Fitting an antibody to a charged helical surface

How does an antibody grip a surface where nonpolar footholds lie among charged side chains? This site on N-(5'-phosphoribosyl)anthranilate isomerase from Geobacter metallireducens mixes prolines and aromatic rings with glutamates and arginines, and covering a charge means displacing the water around it. Every structure and binding effect described here is computed, not measured.

The target sequence: MVRVKICGITSLEDALMAVEAGADALGFVFHEDSPRHVPPEQATGIIAGLPPFVQTVGLFVNRPIAYVNETAARCRIDLVQLHGDEPPEFCAAVERRVIKAFRVQDITSLDPIKHYRVAAHLLDAYSPKAYGGTGLTFNWDIAAAAKEFGPVILAGGLTPDNIREAVEAVNPYAVDVSGGVESAPGRKDAAKVREFIRRAKA

The starting antibody Fv: VH: QVQLQESGPGLVKPSETLSLTCTVSGFSLSTSELHWVRQAPGKGLEWLGVIDNAKYKFYNTPFTSRLTISVDTSKNQFSLKLSSVTAADTAVYYCARLGKGSKIHWGQGTLVTVSS VL: EIVLTQSPDFQSVTPKEKVTITCRASQSIDFAVHWYQQKPDQSPKLLIKHATRLESGIPSRFSGSGSGTDFTLTINSLEAEDAATYYCQQYFEYPQTFGQGTKLEIK

The predicted pose of the binder on its target:
């Protein structure tokens, strides 16, 4: 059974809804330029209201290690997701378990992965489509090949409509969704979240 | 016990390269960020740059063409080179360490004067 | 780059008084501020980390507050040994930057 991470949580209401729908992990974006950004003090309040068996993931993009580690400690974040150009050795300095994100463009996108010693590799398989998702299926095959290097979290362009195909094509450890289950940036649509999770775990 | 000690020539001629060494002990270079900070006489603190355990480097914007920071783990040293110096580079130069748990340690500083 | 503006630049203060020093960031930096004390011919000494946390070994008369763009260092009952220059520093992004400093002198 695939695990599901709902990323871009900005309110306790959306967090509790996602957990009730069966989310295994929630993502909190600490990147100010993101429309899904949440301030650390707000994330702290949300996380304090969560039941104990849901994982919390803090997402950072190219921030100094001191900020990453202090934010994770202050908010009581379980895992750190590094979504920028952070080198393998940066991951060793993080005081939490690490998820490292990689953008999938072609098979050579997998070359850097072998140098990382992290808990999971998040593969952003989004493809700007000219032809109705053909590039998305190609990138899923590349993401599936990454499983030889450890647990894979499939991300990028996932929606309730495509999640079954994605899970069947990749068979990942987990899937990650943000915009595909929203009513607006940073606000989750409860029906979409429930349907996404139901179909991912079917 | 954590120690950082800056060393180098106290006098450098204009247009030459300023070279400093920070000798360290009491911690692992592999888990530390090492910073250089300077302070011109009577002025405030100015951050110059950093090198982390991955030898990942960032330099303050005005110094990107003149500054090199490096580490030699076999000698427990990290180094600063600042090329093409002028009188404006006269300052006390500090090395500083950021370690786990936000532990911060400073060297005692070394004065470098740029003069003919 | 993030500019930190301290206020005041200089203050002459009487022992036992409450002193406040402010640091304003040009953009939100959350909690990512340290406060340092520097006496003549000495290295900076960390007082407050992460905006509000008193460093081990620092007297409890020192405290830090604020988040986002506005930060304050408070000395609740000034002592003669507190005559020094005080700096805020942000570590939210590179390049890291310092405020211009606030010099406290005893009347």
């Amino acid at each position: 059974m695939v695990r599901v991470k709902i990323c871009g949580i900005t309110s306790l209401e959306d967090a509790l809804m996602a957990v009730e729908a069966g989310a295994d992990a929630l993502g909190f974006v600490f990147h100010e330029d993101s429309p899904r950004h949440v301030p650390p003090e707000q994330a702290t309040g949300i996380i304090a209201g969560l039941p104990p068996f849901v994982q919390t993931v803090g997402l950072f993009v190219n921030r100094p290690i001191a900020y990453v580690n202090e934010t994770a400690a202050r908010c009581r974040i379980d895992l750190v997701q590094l979504h920028g150009d952070e080198p393998p050795e940066f991951c060793a300095a993080v005081e939490r378990r690490v998820i490292k994100a990689f953008r999938v463009q072609d098979i050579t996108s997998l070359d850097p992965i072998k140098h990382y010693r992290v808990a999971a590799h998040l593969l952003d398989a989004y493809s700007p489509k000219a032809y109705g998702g053909t590039g998305l299926t190609f990138n899923w095959d590349i993401a599936a090949a990454a499983k030889e290097f450890g647990p894979v979290i499939l991300a990028g362009g996932l929606t309730p409509d495509n999640i079954r195909e994605a899970v069947e094509a990749v068979n990942p450890y987990a899937v990650d969704v943000s915009g595909g289950v929203e009513s607006a940036p940073g606000r989750k649509d409860a029906a979409k979240v429930r349907e996404f999770i139901r179909r991912a775990k079917a | 016990q954590v120690q950082l000690q800056e060393s180098g020539p106290g006098l450098v001629k204009p247009s030459e390269t300023l070279s400093l060494t920070c000798t360290v002990s009491g911690f692992s270079l592999s888990t530390s960020e090492l910073h250089w900070v300077r302070q011109a006489p009577g002025k405030g603190l100015e951050w110059l740059g950093v090198i982390d355990n991955a030898k990942y480097k960032f330099y303050n914007t005005p110094f990107t063409s003149r500054l090199t920071i490096s580490v030699d783990t076999s000698k427990n040293q990290f180094s600063l080179k600042l090329s093409s110096v002028t009188a404006a580079d006269t300052a006390v130069y500090y090395c500083a360490r950021l370690g786990k748990g936000s532990k911060i340690h400073w060297g005692q500083g070394t004065l470098v004067t740029v003069s003919s | 780059e993030i500019v930190l503006t301290q206020s005041p630049d200089f203050q002459s203060v009487t022992p036992k008084e409450k002193v406040t020093i402010t640091c304003r960031a040009s953009q939100s930096i959350d909690f990512a501020v340290h406060w340092y004390q520097q006496k003549p011919d000495q290295s900076p000494k960390l007082l407050i980390k992460h905006a509000t946390r008193l460093e081990s070994g620092i007297p409890s008369r020192f405290s830090g507050s604020g988040s986002g763009t506005d930060f304050t260092l408070t000395i609740n009952s000034l002592e003669a040994e507190d005559a020094a220059t005080y700096y805020c520093q942000q570590y939210f992004e590179y390049p890291q930057t310092f405020g211009q400093g606030t010099k406290l002198e005893i009347k």

H: and L: mark the antibody's heavy and light chains, and target residues carry no prefix. Numbering runs sequentially along each chain. At the outset, the light chain covers the helix bearing A66, Y67, E70 and R74, while the heavy chain reaches I65, P87, E89 and E95. Each round modifies the current lead, the best design so far.

What does a methyl group do in the third heavy-chain loop? H:G101A leaves predicted binding about the same and is not kept. Glycine and alanine both hydrogen-bond to E95 through the backbone, so the methyl apparently adds little.

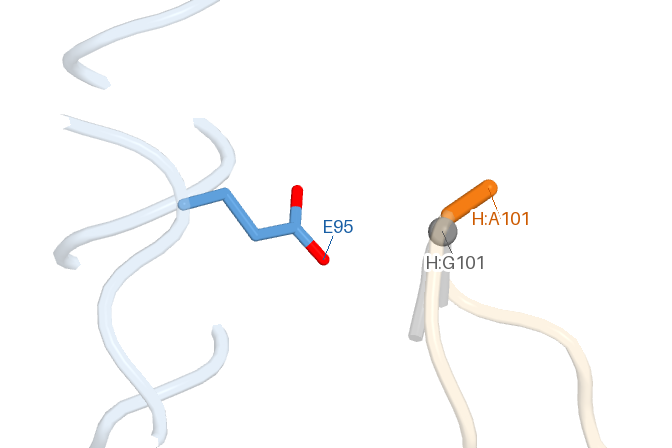
H:G101A beside E95, with the old side chain gray, the new one orange and target residues blue. The close-ups each come from a single predicted structure, whose polar contacts are dashed; a bond that most other predictions lack is treated as absent in the text.

Can glutamine replace a tyrosine in the third light-chain loop? L:Y94Q is a better predicted binder and becomes the current lead. Both side chains rest against P64, so the ring seems unnecessary, though the contacts do not explain the gain.

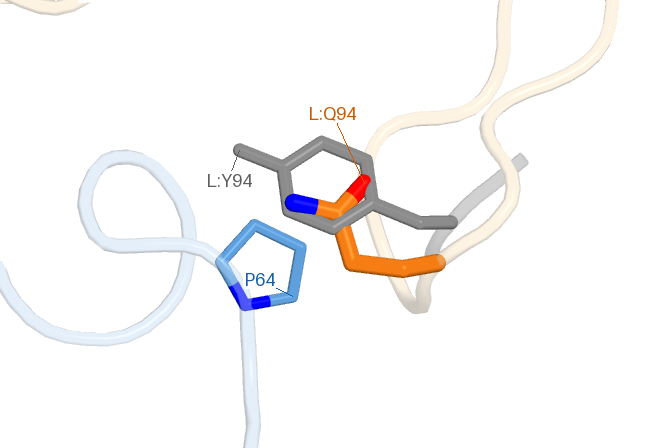
L:Y94Q next to P64.

How does arginine fare near the target's glutamates? H:N53R is predicted to be damaging. The asparagine only grazes E89, while arginine forms a salt bridge with E95, and H:Y56 gains a hydrogen bond to E89. But H:E33 leaves I65, H:L98 leaves A66, and H:G101 loses its backbone bond to E95. Those losses may outweigh the new pairings.

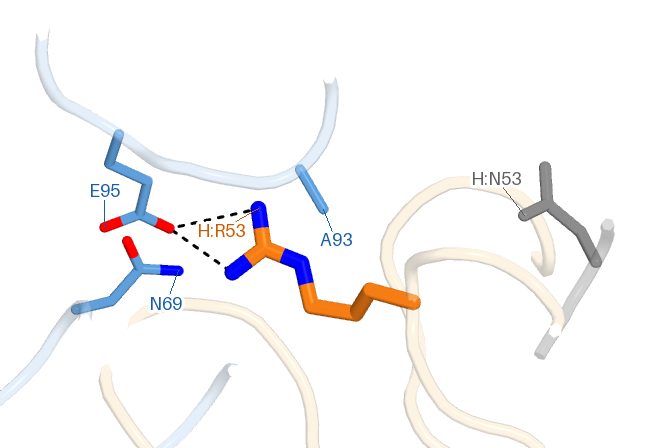
H:N53R with N69, A93 and E95, the old binder overlaid on the new pose.

What about adding a hydroxyl with L:F92Y? The predicted effect is neutral, and phenylalanine stays. Either ring lies against R63 and Y67, with a backbone hydrogen bond to R63. Tyrosine also touches and hydrogen-bonds to E32, perhaps only repaying the cost of displacing water.

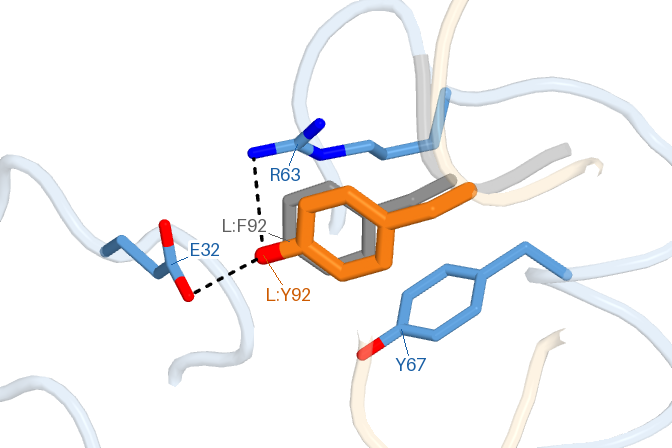
L:F92Y among E32, R63 and Y67.

Does lysine suit the spot beside A66? With H:L98K, computed binding goes down sharply. Leucine makes a nonpolar contact with that alanine, whereas the variant cannot be placed reliably on the target. Burying an unpaired charge is a plausible cause.

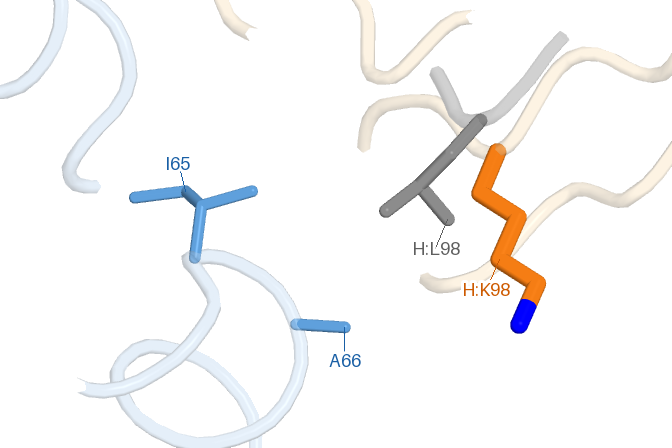
H:L98K near I65 and A66.

What happens with two aspartates near the target's arginines? L:T52D/L:E93D is predicted to be advantageous, and both changes carry forward. L:D52 makes a salt bridge with R74, which threonine hardly reached, and the shorter L:D93 preserves the bridge to R63. Meanwhile, H:Y56 loses contact with P87 and H:L98 with A66. The new charge pair may explain the gain, but neither change is tested alone.

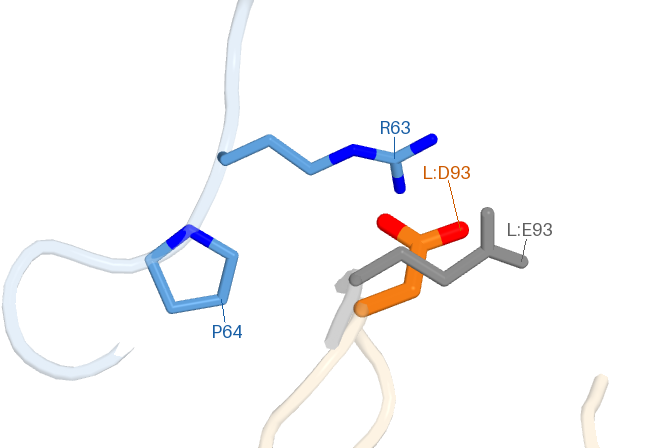
L:E93D with R63 and P64.

Would valine serve against P64? L:Q94V is a much poorer predicted binder. Glutamine leans on the proline, while valine finds no stable contact. Since tyrosine also reached P64, the short, branched valine probably lacks the necessary length.

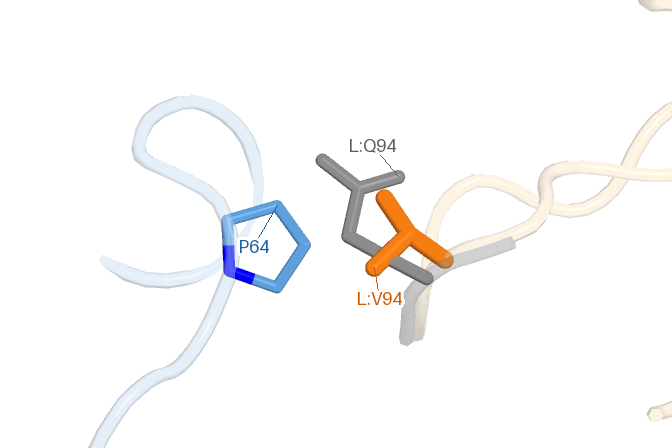
L:Q94V beside P64.

What if two rings facing the helix give way to smaller side chains? For L:H50N/L:Y91I, the predicted effect is strongly negative. Asparagine still touches E70 and keeps the backbone bond to R74, but loses histidine's hydrogen bond to E70. Isoleucine, like tyrosine, meets A66 and Y67, and H:L98 regains A66. The lost bond or the altered shapes could be responsible.

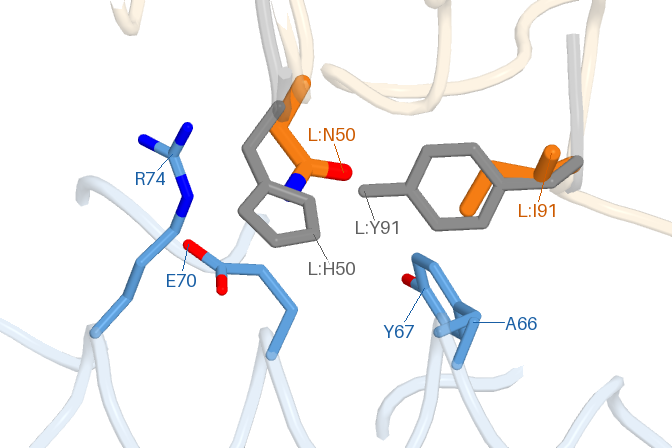
L:H50N/L:Y91I with A66, Y67, E70 and R74.

Suppose one phenylalanine shrinks and another grows, as in L:F31N/L:F92W? Computed binding falls steeply, and no dependable pose emerges. In the current lead, L:F31 spans P40, Y67, E70, T71 and R74, while L:F92 covers R63 and Y67. A small amide may leave the first patch bare, or tryptophan may crowd the second.

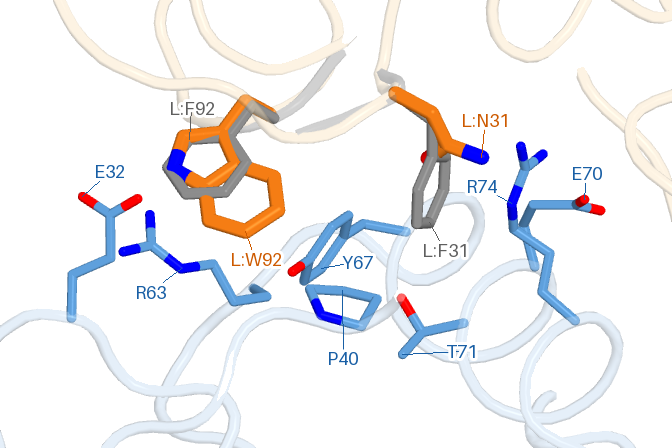
L:F31N/L:F92W overlaid on the earlier design's pose, with E32, P40, R63, Y67, E70, T71 and R74.

How about exchanging tyrosine for arginine in the second heavy-chain loop? With H:Y56R, computed binding goes up, giving a new current lead. The tyrosine has no lasting contact by this round, whereas arginine lies against P87, and L:F92 picks up a backbone bond to R63. Nearby D85 and E86 may favor a positive charge, although no salt bridge appears.

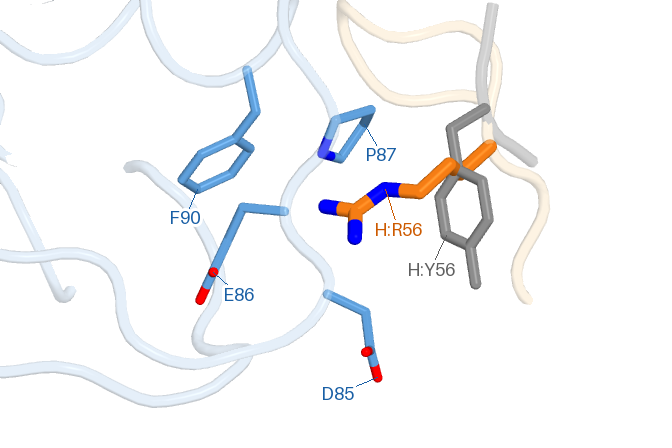
H:Y56R near D85, E86, P87 and F90.

Can smaller residues work around R74? L:F31V/L:D52S is a poorer predicted binder. Valine merely brushes E41 in place of phenylalanine's broad contact, and serine gives up the R74 salt bridge. Elsewhere H:N53 meets A93, H:L98 meets A66 and H:S102 hydrogen-bonds to E70, apparently too little to compensate.

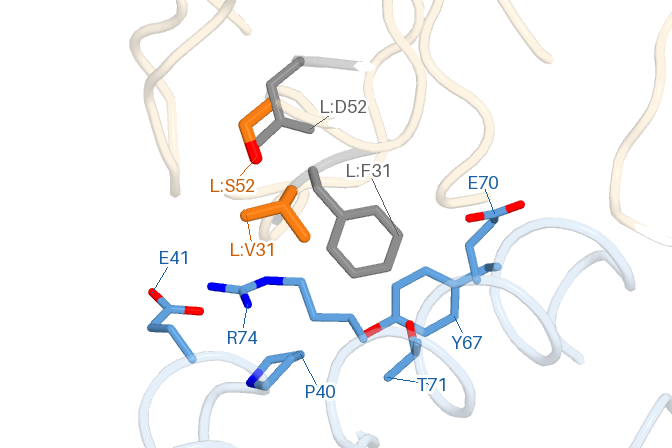
L:F31V/L:D52S with P40, E41, Y67, E70, T71 and R74.

What follows from removing one acid and lengthening another? L:D30S/L:D52E is predicted to be severely damaging, and the binding geometry becomes uncertain. Although L:D30 sits near the like-charged E32, it contacts P40 and Y67 and hydrogen-bonds to the latter. Serine may forfeit these interactions, or glutamate may fit R74 less well than L:D52 does.

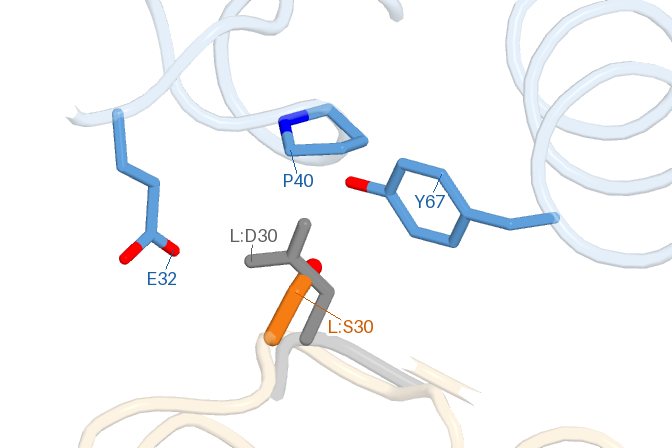
L:D30S among E32, P40 and Y67.

Could arginine stand in for the tyrosine against A66 and Y67? The predicted effect of L:Y91R is negative. Arginine only skims P64 and Y67, and L:Q94 slips off P64. New contacts of L:H50 with A66 and L:R53 with E70 do not seem to replace the ring's fit.

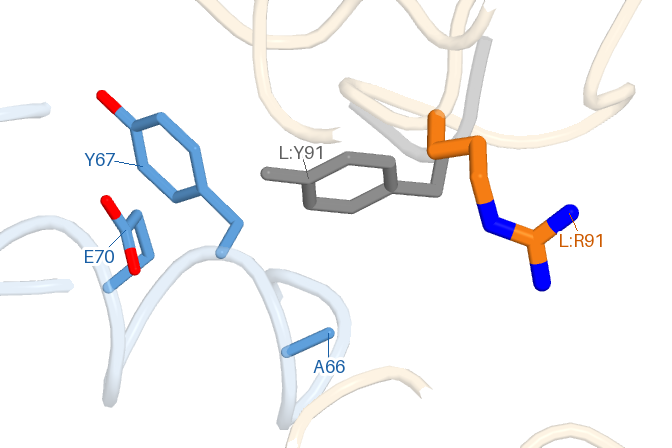
L:Y91R beside A66, Y67 and E70.

Is there room for a ring beside E95? H:G101Y is predicted to be tolerated, with no clear gain, so glycine remains. Glycine now scarcely touches E95, while tyrosine rests against it and makes a backbone hydrogen bond. As with alanine, the side chain seems to matter little.

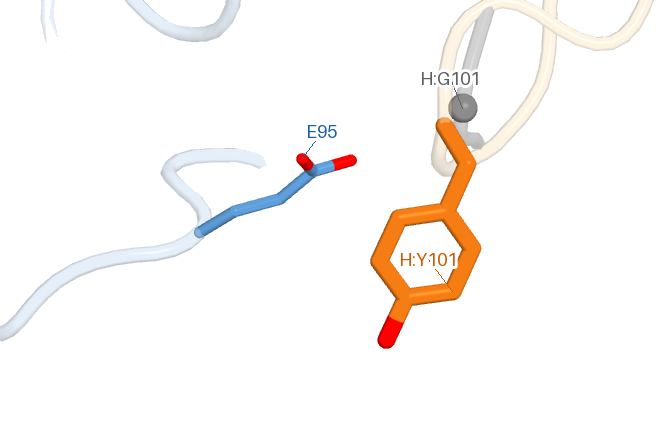
H:G101Y next to E95.

How does a flexible, nonpolar side chain do against A66 and Y67? L:Y91M lowers computed binding. Tyrosine's packing gives way to glancing contacts with P64, A66 and Y67. As with arginine, L:Q94 loses P64 while L:H50 meets A66 and L:R53 meets E70. The shared pattern suggests that the ring's shape matters beyond its hydrophobicity.

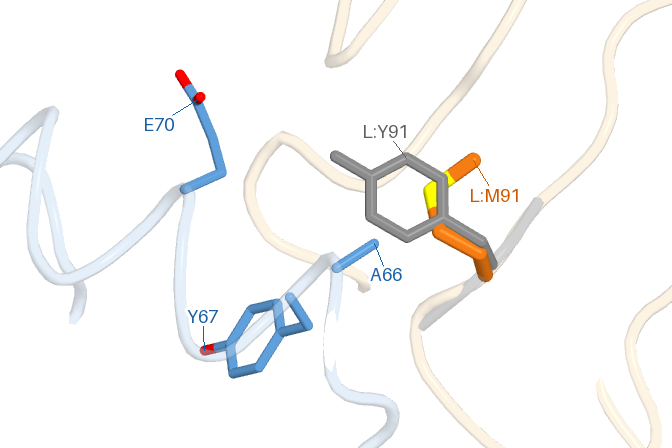
L:Y91M with A66, Y67 and E70.

Does a hydroxyl matter in the second heavy-chain loop? H:A54S leaves computed binding essentially level and is not adopted. Both small residues nestle against P87, E89 and F90, and serine adds no hydrogen bond to the target. L:F92 gains a contact with E32, without evident benefit.

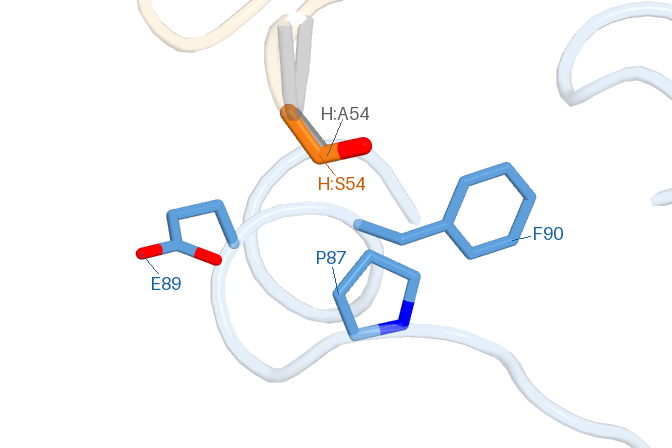
H:A54S against P87, E89 and F90.

The best design overall carries H:Y56R/L:T52D/L:E93D/L:Y94Q. It is a far better predicted binder than the start, with a confidently modelled interface.

Its sequence: VH: QVQLQESGPGLVKPSETLSLTCTVSGFSLSTSELHWVRQAPGKGLEWLGVIDNAKRKFYNTPFTSRLTISVDTSKNQFSLKLSSVTAADTAVYYCARLGKGSKIHWGQGTLVTVSS VL: EIVLTQSPDFQSVTPKEKVTITCRASQSIDFAVHWYQQKPDQSPKLLIKHADRLESGIPSRFSGSGSGTDFTLTINSLEAEDAATYYCQQYFDQPQTFGQGTKLEIK

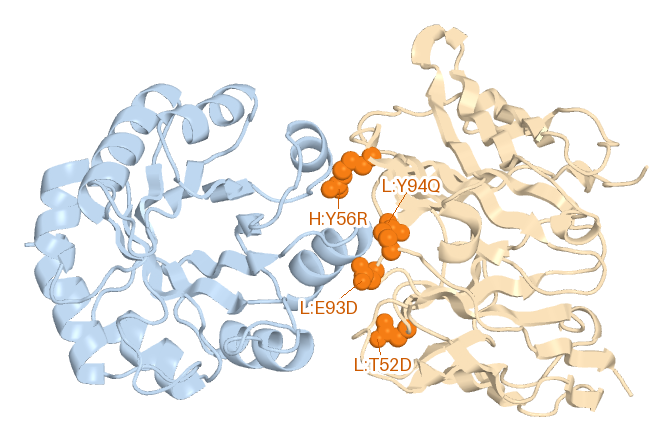
The final complex, with the target pale blue, the binder pale orange and side chains that differ from the start as orange spheres.

The predictions favor aromatic packing around Y67, supplied by L:F31, L:Y91 and L:F92, with the most direct evidence for L:Y91. Around those rings they favor matched charges: aspartates at L:52 and L:93 for R74 and R63, and L:R53 for E70. L:D30 and L:H50 look worth keeping, though each was changed only in a pair. Glutamine at L:94 reaches P64, arginine at H:56 reaches P87, and either alanine or serine fits at H:54.

The same predictions argue against lysine at H:98, arginine at H:53, valine at L:94 and flexible substitutes for the L:Y91 ring. An extra hydrogen bond or salt bridge to the outlying E32 or E95 brings no predicted gain in these rounds, and is not worth disturbing the packing along the helix.